Interviewer: A tryptophan on one helix of our target, a bacterial STAS/SEC14 domain-containing protein, touches two helices of the starting minibinder.

The target sequence is: MAVTVIEGVDGKAIEVRMNGTLTHEDYQHFVPVIEKRIEQSGKIRLLVILDDFDGWTAGAMWDDIKFDVKHFSDIERLAIVGETKWESAMATFCRPFTTAAIKYFDHAELKAAEEWISEESD

The starting binder is: SLAALRLFLRHFKKFIKLLEEFIEELRRRIEEEDDDDEEDEEELEVAEAFLRMFKRLERKLERMIENGGEDDLDEYEKKALGFAAFFFFKFLR

How do they fit together?

Designer: That tryptophan, W62, meets binder helices 1 and 2. Helix 3 lies against hydrophobic target residues such as F93 and F97, and reaches the acidic D64 and D68. All structures here are computed, and each effect reflects a prediction model's rating of the interface, not a measurement.

Interviewer: What does E43S do in the binder's helix 2?

Designer: It badly underperforms the start in silico. E43 hydrogen-bonds to target W62 and forms a salt bridge with K66. Serine is probably too short for either job, though the variant has no reliable placement to inspect.

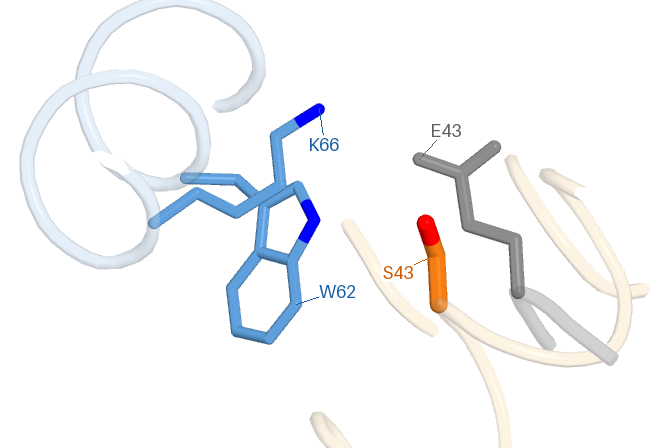
E43S, with the old side chain gray, the new one orange, and target W62 and K66 blue. Each close-up shows one of several predicted models, with close polar atoms joined by dashes; the text goes by what most predictions agree on, which may be fewer bonds.

Interviewer: And F83Y, in helix 3?

Designer: That outperforms the start and becomes the current lead. Phenylalanine touches target I65, D68, V69 and F97, while tyrosine only grazes F97. Binder F87 and F88 pick up contacts, so the benefit may come from repacking nearby.

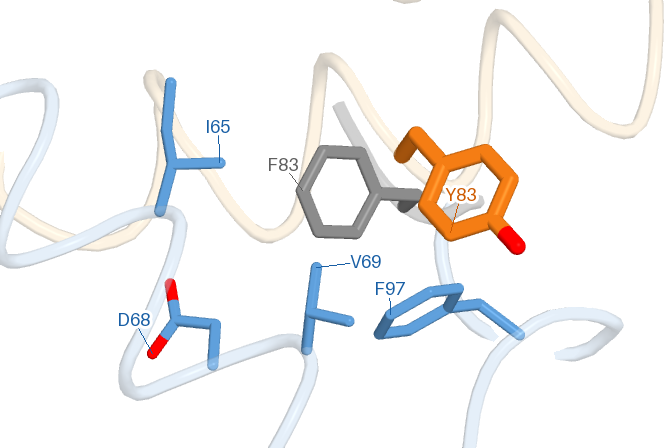
F83Y with target I65, D68, V69 and F97.

Interviewer: What about F86L with L92P?

Designer: The pair outperforms the current lead and is kept. On helix 3, L86 retains target D68 and trades C94 and T98 for F72. In the tail, proline meets target T84 where leucine met W86. The whole binder shifts, and neither mutation can take sole credit.

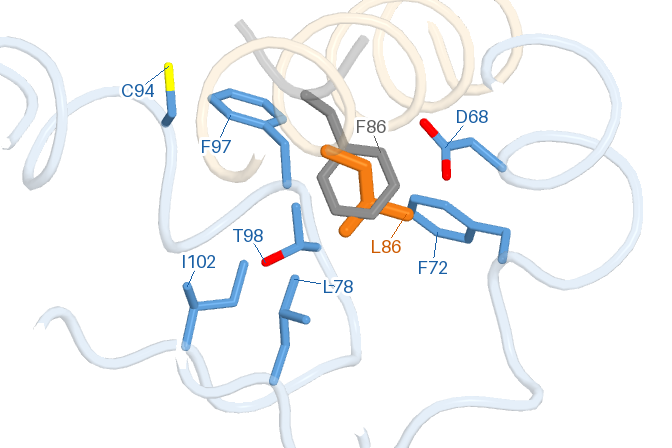
F86L among target D68, F72, C94 and T98.

Interviewer: Next door, F87L?

Designer: It underperforms. Leucine keeps target W56, M61 and D64 but loses I65 and a backbone hydrogen bond to D68, suggesting that the larger ring fills this spot better.

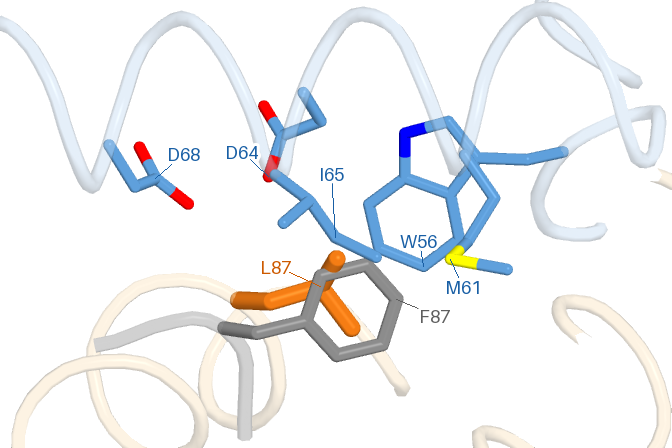
F87L with target W56, M61, D64, I65 and D68.

Interviewer: How do L81Y and P92L fare together?

Designer: They underperform by a wide margin. On helix 3, tyrosine touches target F93 and F97 just as leucine does, while the tail residue moves from target T84 back to W86. Helices 1 and 2 also lose contacts, but the blame can't be divided.

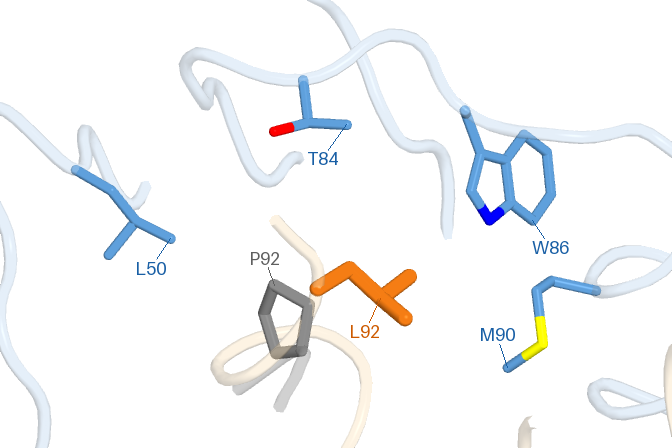
P92L near target T84, W86 and M90.

Interviewer: And K78V with G82A, both in helix 3?

Designer: This variant underperforms heavily. Position 78 touches target F97 either way, and alanine presses on F72 and F97, which glycine only brushes. Crowding or the lost charge might matter, but the contacts don't settle it.

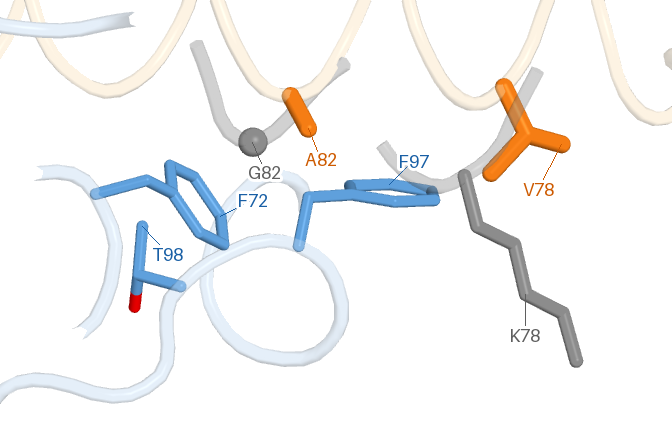
G82A and K78V beside target F72, F97 and T98.

Interviewer: In helix 1, what does F8Y do?

Designer: It strongly underperforms in silico, despite adding target M90 and F97 to the contacts with F93 and C94. A hydroxyl may be costly to bury in such a nonpolar patch.

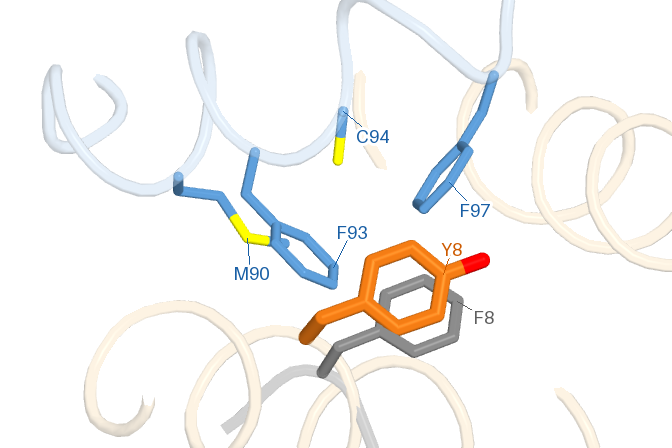
F8Y against target M90, F93, C94 and F97.

Interviewer: And F8H?

Designer: Histidine also underperforms by far. The binder gets no dependable placement, so the fate of the contacts with target F93 and C94 is unknown. Both replacements are more polar than phenylalanine, which suggests this patch prefers a plain hydrophobic ring.

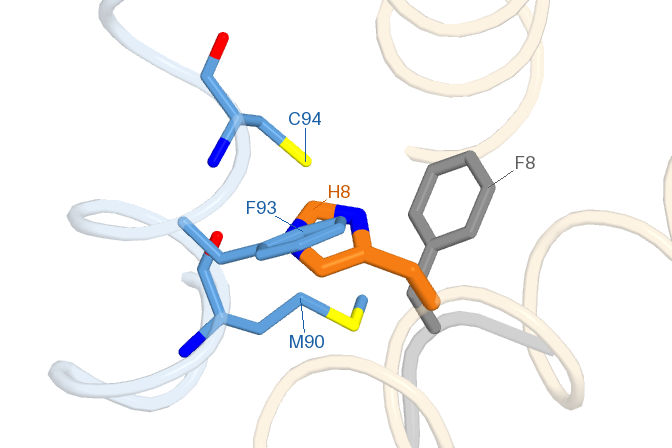
F8H laid onto the earlier design's pose, with target M90, F93 and C94.

Interviewer: What comes of L73P with F89V?

Designer: It underperforms the current lead. Proline, in the loop before helix 3, gives up leucine's contact with target F97. Valine keeps target I102 and gains I80, but loses A91, C94 and Y104, including a backbone hydrogen bond to Y104. Either mutation could be responsible.

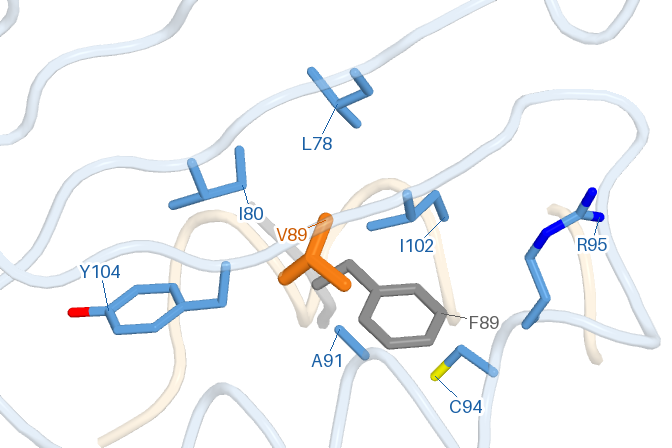
F89V with target I80, A91, C94, I102 and Y104.

Interviewer: And F88I with F89A?

Designer: This pair outperforms the current lead and replaces it. I88 gives up packing and a backbone hydrogen bond with target W86, and just skims M90 and Y104. A89 sheds the ring's packing but keeps the backbone bond to Y104. Smaller side chains may let the end of the binder settle differently, since K90 now reaches target W56 and P92 reaches F53.

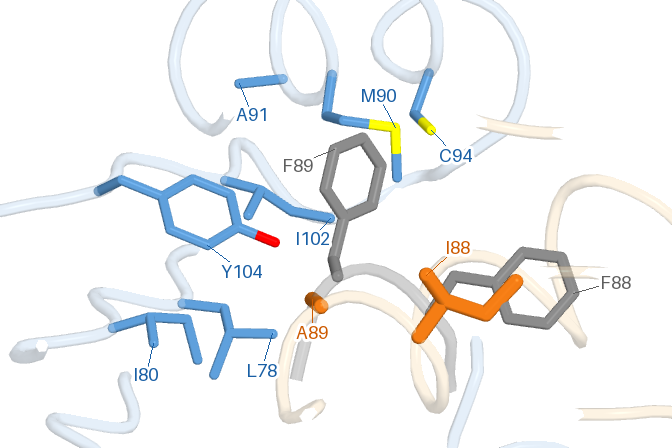
F89A and F88I near target M90, A91, C94, I102 and Y104.

Interviewer: What about A3L and A4G, at the start of helix 1?

Designer: The variant roughly ties with the current lead, which stays. L3 gains a contact with target A89, while glycine loosens position 4's hold on target A89 and F93. The two may cancel, or neither may matter much.

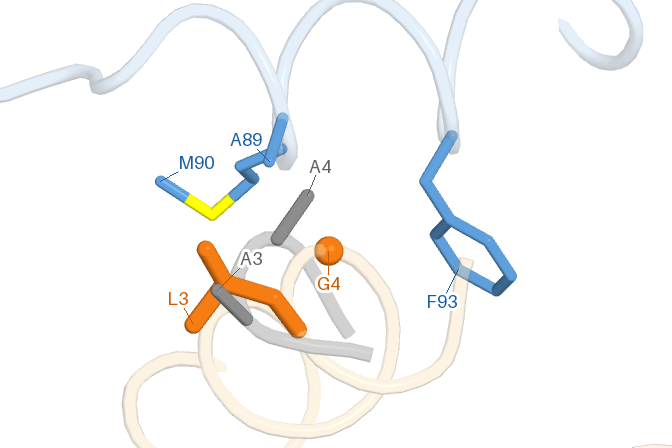
A4G and A3L beside target A89, M90 and F93.

Interviewer: In helix 2, A47E?

Designer: It underperforms severely. Glutamate keeps alanine's contact with target W62 and adds a hydrogen bond, but binder L19 and F22 both lose that tryptophan. The longer, charged side chain seems to disrupt the hydrophobic packing around the ring.

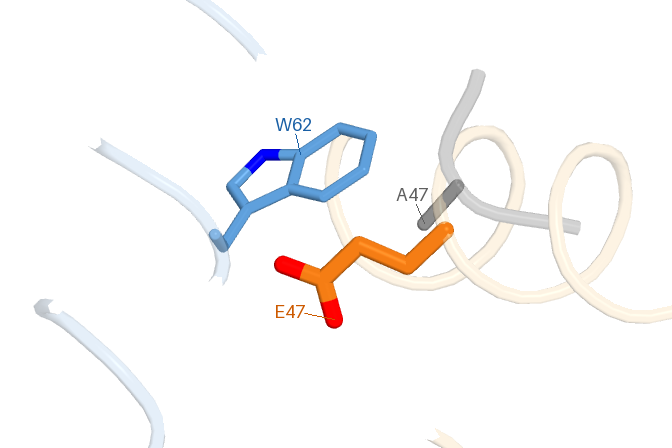
A47E next to target W62.

Interviewer: How about V46E with F87T?

Designer: Together they underperform by a long way. Position 46 still touches target W62. Threonine keeps W56 and M61 and hydrogen-bonds to D64 and D68, but loses I65. Both mutations put polar groups where hydrophobic ones sat, and either might be costly.

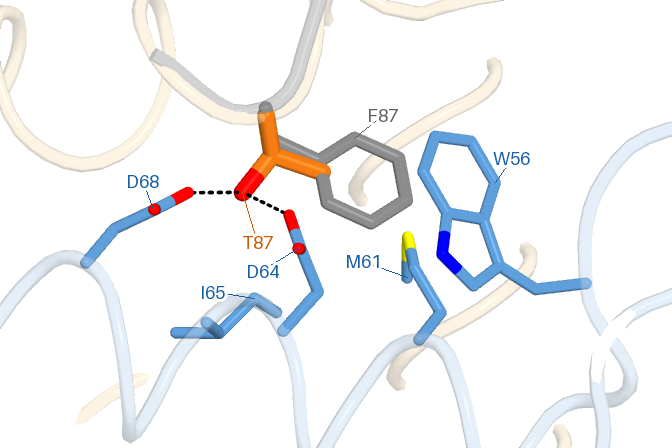
F87T among target W56, M61, D64, I65 and D68.

Interviewer: And L5M with P92L?

Designer: That underperforms. Position 5 touches target F93 either way, whereas the tail residue leaves target F53, D54 and G55 for M90. This points toward the loss of proline, though it doesn't isolate it.

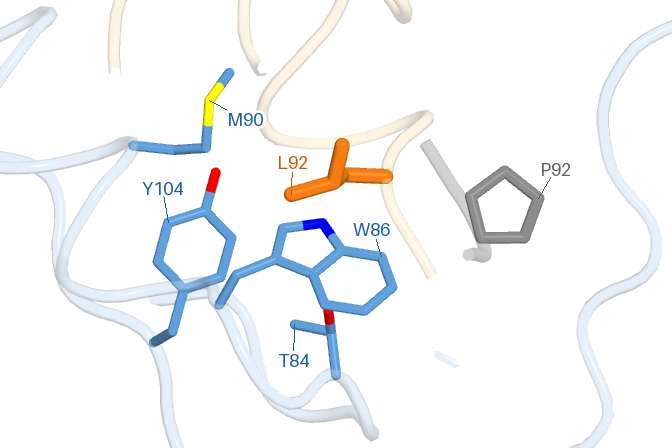
P92L, with the old binder laid onto the new pose, near target T84, W86, M90 and Y104.

Interviewer: What do R10F and F87K do?

Designer: They greatly underperform in silico. Position 10 has no lasting target contact before or after. Lysine forms salt bridges with target D64 and D68 but abandons the ring's packing on W56, M61 and I65, plausibly a poor exchange.

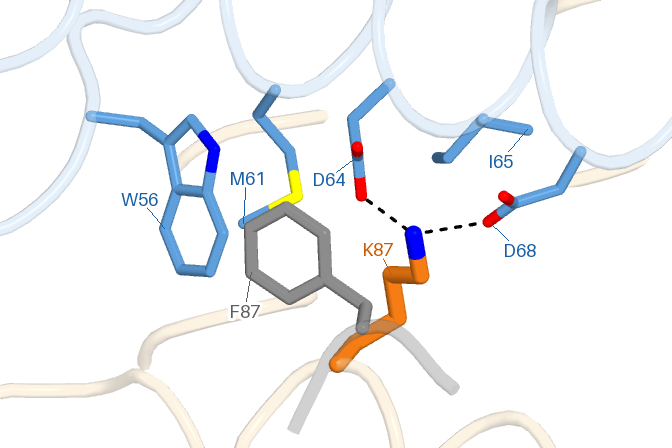
F87K with target W56, M61, D64, I65 and D68.

Interviewer: And L86F with A89F?

Designer: Restoring those two rings underperforms sharply. F86 adds target L78 and I102, and F89 adds target W86, A89 and M90. Meanwhile binder A4, L7 and F8 each lose a contact, so the added bulk may displace the start of helix 1.

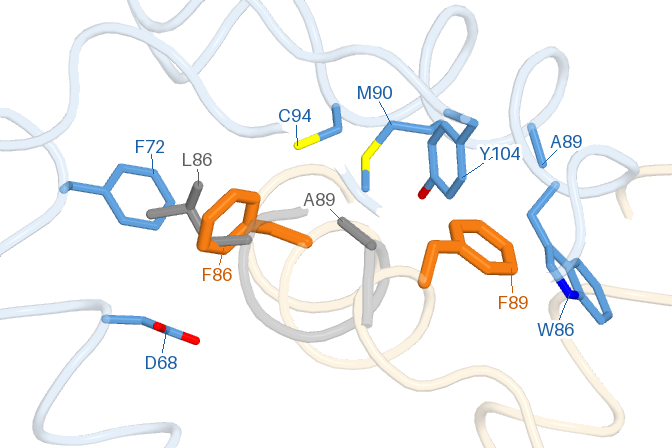
L86F and A89F among target D68, F72, W86, A89, M90 and Y104.

Interviewer: Which design comes out best overall?

Designer: The one carrying F83Y, F86L, F88I, F89A and L92P. It far outperforms the start in silico, and its interface is predicted with confidence.

Its sequence is: SLAALRLFLRHFKKFIKLLEEFIEELRRRIEEEDDDDEEDEEELEVAEAFLRMFKRLERKLERMIENGGEDDLDEYEKKALGYAALFIAKFPR

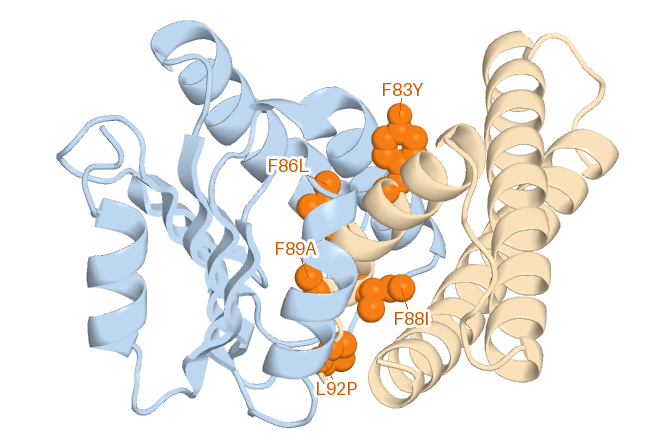
The whole final complex, with the target pale blue, the binder pale orange, and side chains that differ from the start as orange spheres.

Interviewer: So what does this target want from a binder?

Designer: The predictions favor a hydrophobic cradle for target W62, built from binder L19, F22, V46, F50 and a small A47, with E43 reaching both that tryptophan and K66. They favor phenylalanine at position 8, against target M90, F93 and C94, and at 87, against W56, M61 and I65. Tyrosine is preferred to phenylalanine at 83, where it ends up beside target V69 and F72. Binder K90 pairs with the acidic D64 and D68, although no variant tests it.

With less certainty, because the mutations come in pairs, they favor smaller side chains in place of phenylalanine at 86, 88 and 89, an intact backbone bond to target Y104, proline at 92, and keeping K78 and G82.

They argue against shortening E43 to serine, adding polarity at 8 or 87, putting glutamate at 47, and restoring bulk at 86 and 89 together. In these models, a new hydrogen bond or extra contact is no assurance of improvement when existing hydrophobic packing is disturbed.